Researcher: The target is the tRNA-splicing ligase RtcB, or a portion of it: MQNENIPKDIKKINEVTWEIPTSYKEGMNVPARIIATEKLLNQMDKGVFDQVTNVACLPGIVRHAYCMPDGH

The starting nanobody is: QVQLQESGGGLVQAGGSLRLSCAASGSNISNAIYGWYRQAPGKEREFVAAIILYNFTVYADSVKGRFTISRDNAKNTVYLQMNSLKPEDTAVYYCAVYDYGKKRFGYWGQGTQVTVSS

With each chain numbered sequentially, how does it sit?

Modeller: All structures and binding effects here are computed, not measured. The nanobody's CDR2 lies between a target helix, carrying Val48, Gln51 and Val55, and a strand running from Ala65 to Met68. Binder Phe56 and Val58 make hydrophobic contacts there, and Thr57 pairs its backbone with target Met68. In CDR3, Tyr98 and Phe105 rest against target Leu58, while framework Asp61 forms a salt bridge with target Arg63.

Researcher: What does the first round, I33M+I52L, do?

Modeller: It gives a predicted gain, and both changes carry forward. In CDR1, Met33 keeps isoleucine's contact with target Gln51 and also reaches Val55, plausibly because it is longer and more flexible. In CDR2, Leu52 retains the contacts with target Gln51 and Val52, though binder Tyr98 loses target Leu58. Neither change can be credited alone.

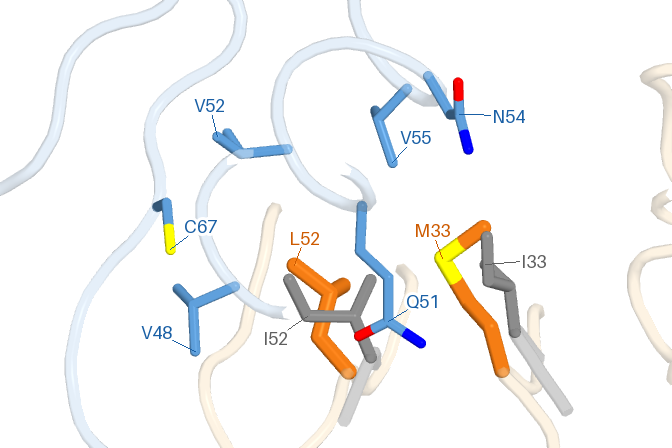
I33M+I52L near target Gln51, Val52 and Val55, with old side chains gray, new ones orange and target residues blue. In every panel, a dashed line is a polar contact in that particular model; the text goes by what most predictions agree on, which may be fewer bonds.

Researcher: What about Y54L in CDR2?

Modeller: The predicted effect is neutral, so the running best stands. Tyrosine hydrogen-bonds to target Asp45 and lies against both it and Val48. Leucine keeps only Val48, suggesting that the Asp45 interaction adds little overall.

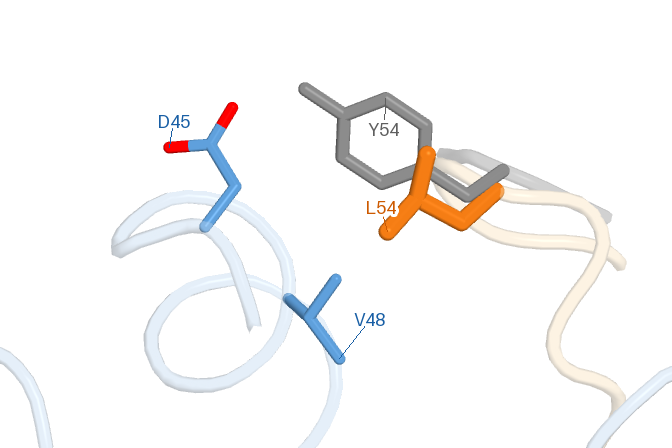
Y54L beside target Asp45 and Val48.

Researcher: And Y54S at the same position?

Modeller: That is a large predicted gain, and it joins the running best. Serine only grazes target Val48 and Gln51. Elsewhere, framework Tyr37 and Phe47 gain hydrogen bonds to the backbone of target Pro59 and Gly60, respectively, and Phe47 reaches Val55. Binder residues 33, 52 and 53 shed some helix contacts. A side chain smaller than tyrosine or leucine may let the nanobody settle differently.

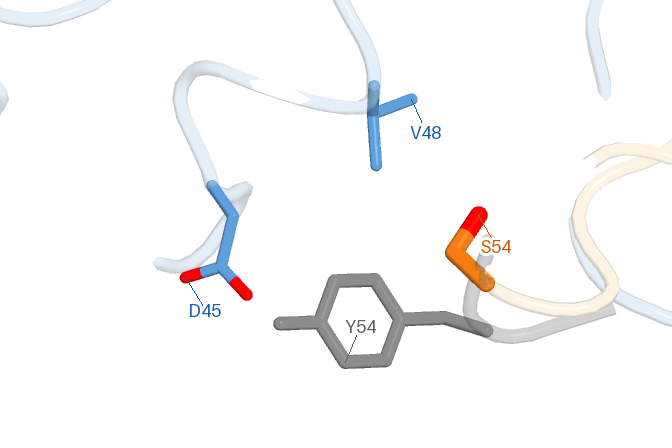
Y54S beside target Asp45 and Val48.

Researcher: How does R104Y in CDR3 fare?

Modeller: It is expected to reduce affinity sharply and is discarded. Arginine only brushes target Leu58, yet the tyrosine variant has no reliable binding pose. So slight a contact does not explain the loss.

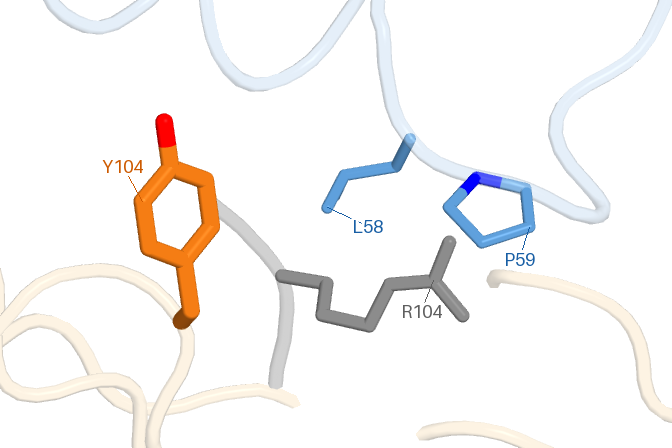
R104Y laid onto the earlier design's pose, near target Leu58 and Pro59.

Researcher: What happens with T57I in CDR2?

Modeller: A large predicted loss follows, so threonine stays. Isoleucine preserves the backbone pairing with target Met68 and touches Asp70, but lacks the hydroxyl that bonds to Met68's backbone. Binder Asp61 also loses target His64. The extra bulk may disturb the fit along the strand.

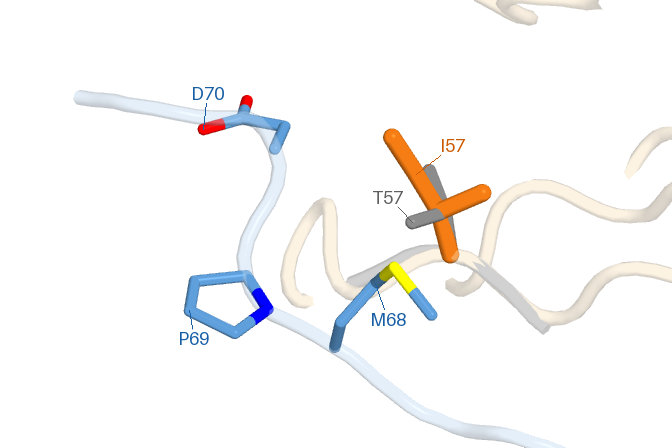
T57I beside target Met68, Pro69 and Asp70.

Researcher: And F105L in CDR3?

Modeller: The predicted effect is strongly negative, and the change is dropped. Phenylalanine covers target Leu58, whereas leucine leaves the complex without a dependable pose. Its shorter, branched shape may fit poorly despite being hydrophobic.

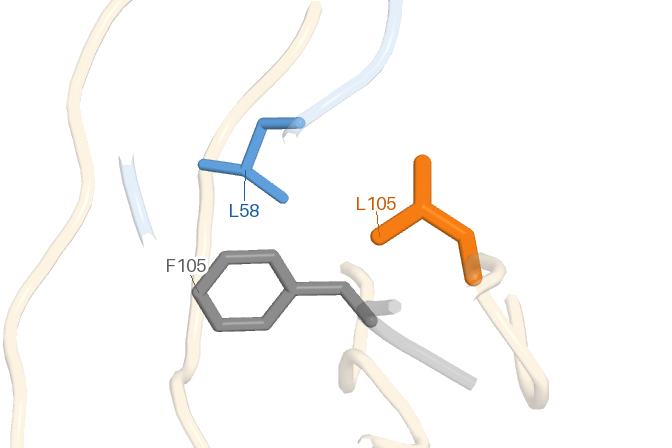
F105L beside target Leu58.

Researcher: What does L53T do in CDR2?

Modeller: It is expected to enhance affinity greatly and enters the running best. Threonine keeps leucine's packing and backbone hydrogen bond with target Gln51, then adds a side-chain hydrogen bond to it. Giving that amide a hydroxyl partner probably accounts for the benefit.

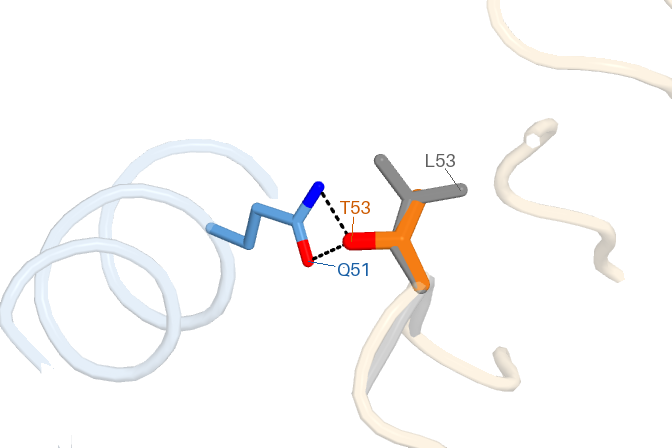
L53T beside target Gln51.

Researcher: How about F56M+F105L?

Modeller: The pair brings a large predicted loss and is not kept. Phe56 ordinarily nestles among target Met44, Val48, Cys67, Met68 and Pro69, with Phe105 against Leu58, but this variant yields no trustworthy pose. F105L is already damaging alone, so methionine's effect at 56 remains unknown.

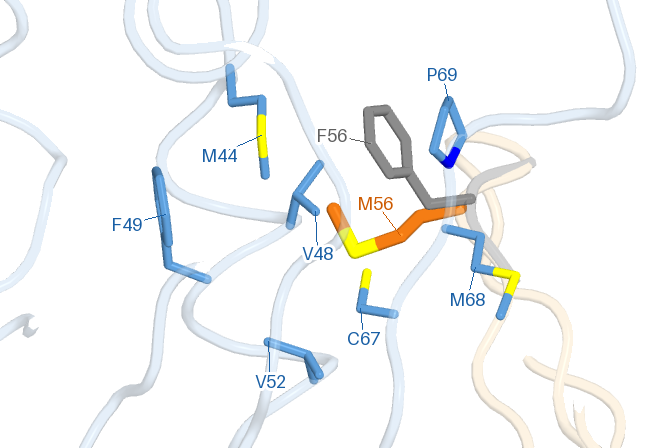
F56M laid onto the earlier design's pose, among target Met44, Val48, Cys67, Met68 and Pro69.

Researcher: And N28T in CDR1?

Modeller: Predicted affinity is essentially unchanged, and asparagine stays. Neither residue makes steady contact with the target, which fits that result.

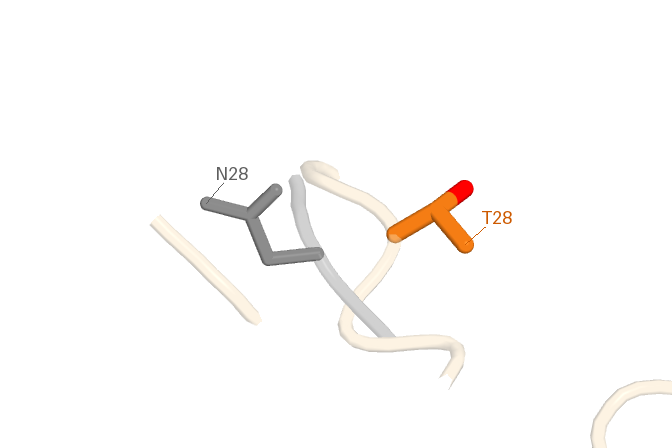
N28T, with no target residue close enough to draw.

Researcher: What comes of N55G+F105M?

Modeller: Together they are expected to reduce affinity greatly, so neither is adopted. In the running best, Asn55 in CDR2 skims target Asp70 and Phe105 contacts Leu58, while the variant has no convincing pose. Glycine might loosen the loop, but this round cannot separate the changes.

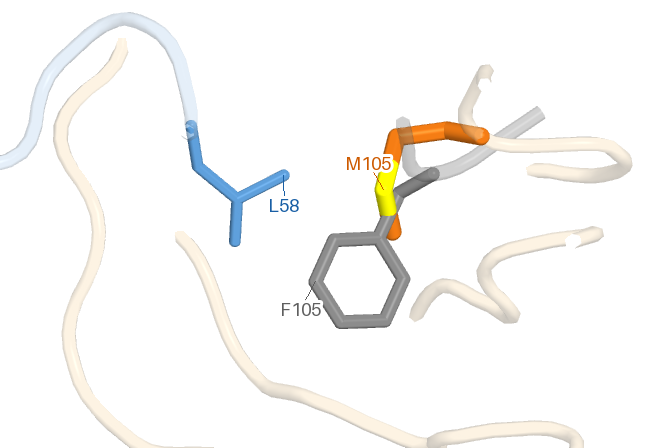
F105M laid onto the earlier design's pose, beside target Leu58.

Researcher: And F105M by itself?

Modeller: The predicted effect is neutral, and phenylalanine remains. Methionine makes only glancing contact with target Leu58, while binder Thr57 picks up Asp70. A flexible, unbranched chain may adapt where leucine cannot. The previous loss therefore points to N55G, alone or in combination.

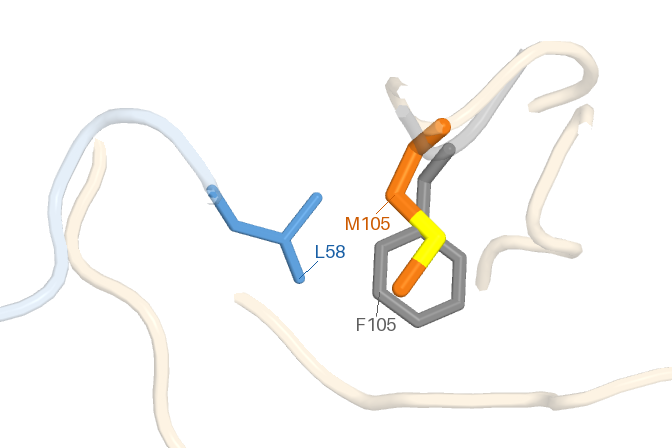
F105M beside target Leu58.

Researcher: What about V58F in CDR2?

Modeller: That gives a large predicted loss, leaving valine in place. Valine fits between target Val52 and Val55 on the helix and Ala65 and Cys67 on the strand. With phenylalanine no reliable pose emerges, probably because the ring overfills that space.

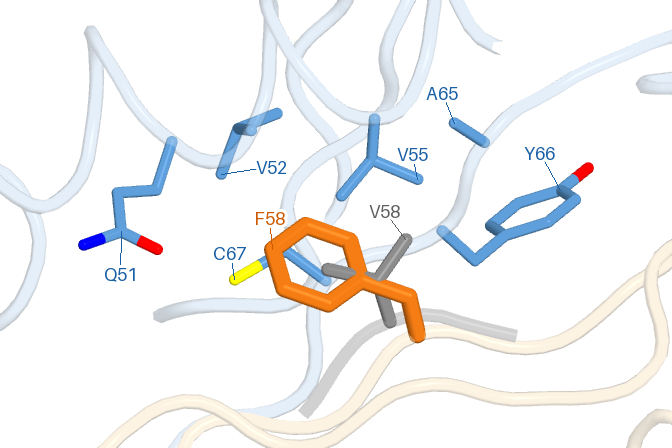
V58F among target Val52, Val55, Ala65 and Cys67.

Researcher: How does its neighbour respond to Y59R?

Modeller: The predicted effect is negative, so tyrosine stays. Arginine retains the backbone bond with target Tyr66 and the contact with Met68, but binder Thr57 loses its side-chain bond to Met68's backbone. An aromatic ring may support this stretch better than a flexible, charged chain.

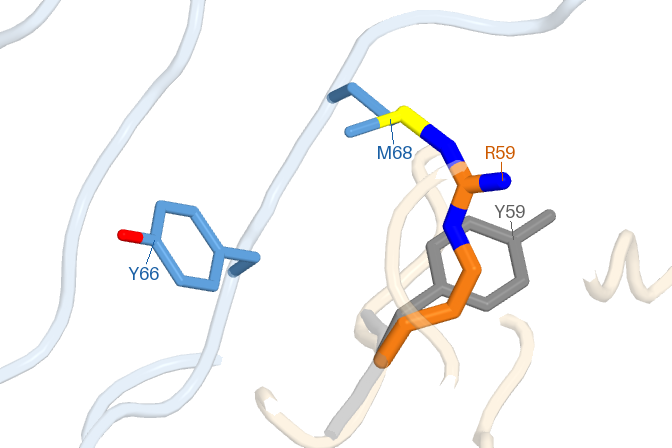
Y59R beside target Tyr66 and Met68.

Researcher: And K102L+G106A in CDR3?

Modeller: No clear difference in affinity is predicted, and the running best holds. Neither position consistently touches the target before or after, so the added hydrophobic surface apparently finds no partner.

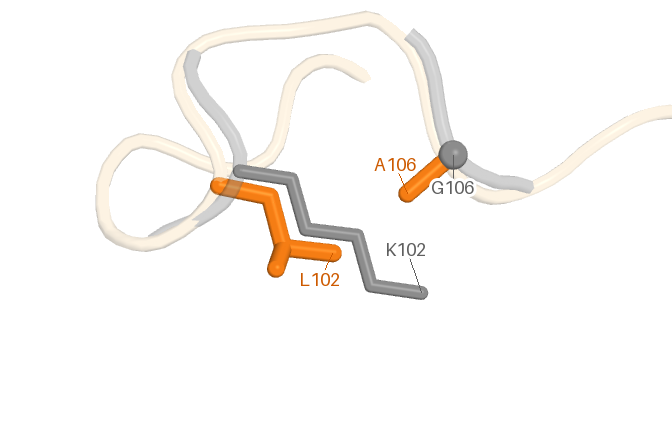
K102L+G106A, with no target residue close enough to draw.

Researcher: What does T57V+Y98W do?

Modeller: Predicted affinity stays about level, and the pair is not carried forward. Val57 keeps the backbone pairing and lies against target Met68 and Asp70, without threonine's hydroxyl bond. Trp98 keeps tyrosine's contact with target Leu58 and adds Asn54. Binder Asn55 gains a backbone bond with target Asp70, and Phe56 reaches Leu40. In exchange, binder Met33 loses target Val55, while Thr53's packing and Tyr100's hydrogen bond with target Gln51 disappear. The hydroxyl at 57 thus seems dispensable here, perhaps because valine matches threonine's size or because tryptophan compensates.

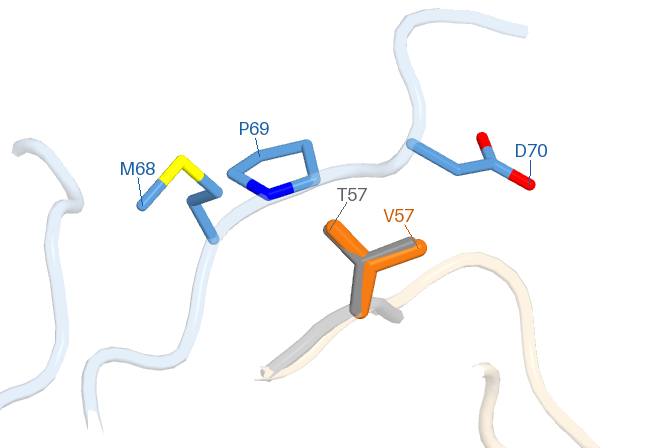
T57V beside target Met68, Pro69 and Asp70.

Researcher: And Y98V in CDR3?

Modeller: It produces a large predicted loss and is set aside. Valine touches target Leu58 just as tyrosine does, so the contacts alone do not explain it. A broad ring may cover that patch or brace the loop better.

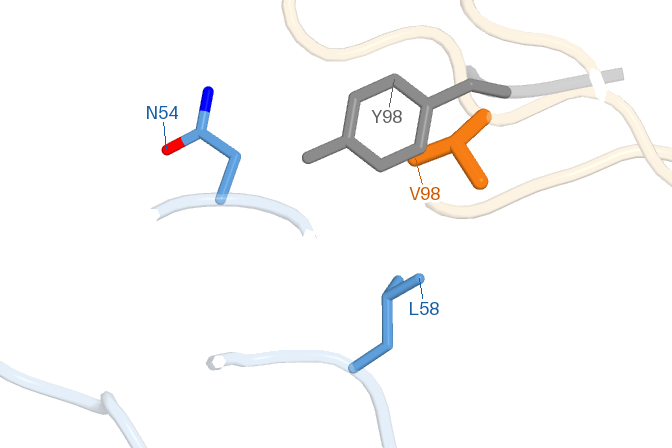
Y98V near target Asn54 and Leu58.

Researcher: Which design is best overall?

Modeller: The one carrying I33M+I52L+L53T+Y54S, with a confidently modelled interface and a large predicted gain over the start: QVQLQESGGGLVQAGGSLRLSCAASGSNISNAMYGWYRQAPGKEREFVAAILTSNFTVYADSVKGRFTISRDNAKNTVYLQMNSLKPEDTAVYYCAVYDYGKKRFGYWGQGTQVTVSS

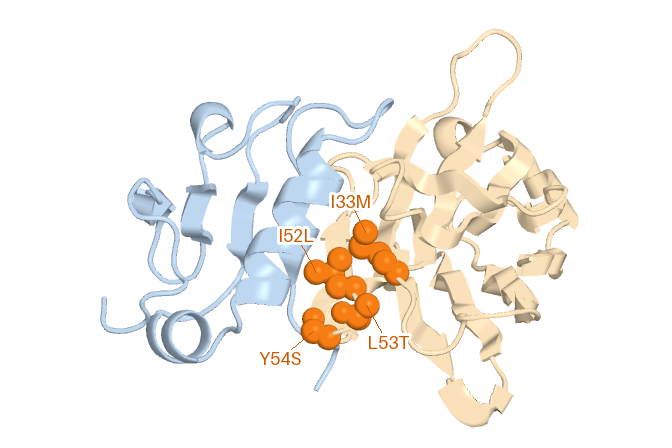
The whole final complex, with the target pale blue, the binder pale orange and side chains that differ from the start as orange spheres.

Researcher: What does this target want from a binder?

Modeller: The predictions favor a CDR2 fitted closely between the target's helix and strand. That means a hydroxyl at binder position 53 for target Gln51, a small serine at 54, and a compact valine at 58. Phe56 occupies the hydrophobic patch, though it is never changed alone. Positions 57 and 59 pair their backbones with the strand, with threonine suiting the first and tyrosine the second.

Around that core, Met33 and Leu52 are favored as a pair against the helix. Framework Tyr37 and Phe47 hold the target loop at Pro59 and Gly60, and Asp61 engages target Arg63 and His64. Near target Leu58, the predictions favor an aromatic at binder position 98 and phenylalanine at 105, where methionine is tolerated.

They argue against isoleucine at 57, phenylalanine at 58, arginine at 59, valine at 98, tyrosine at 104, leucine at 105 and probably glycine at 55. The changes tried away from the interface offer no predicted benefit.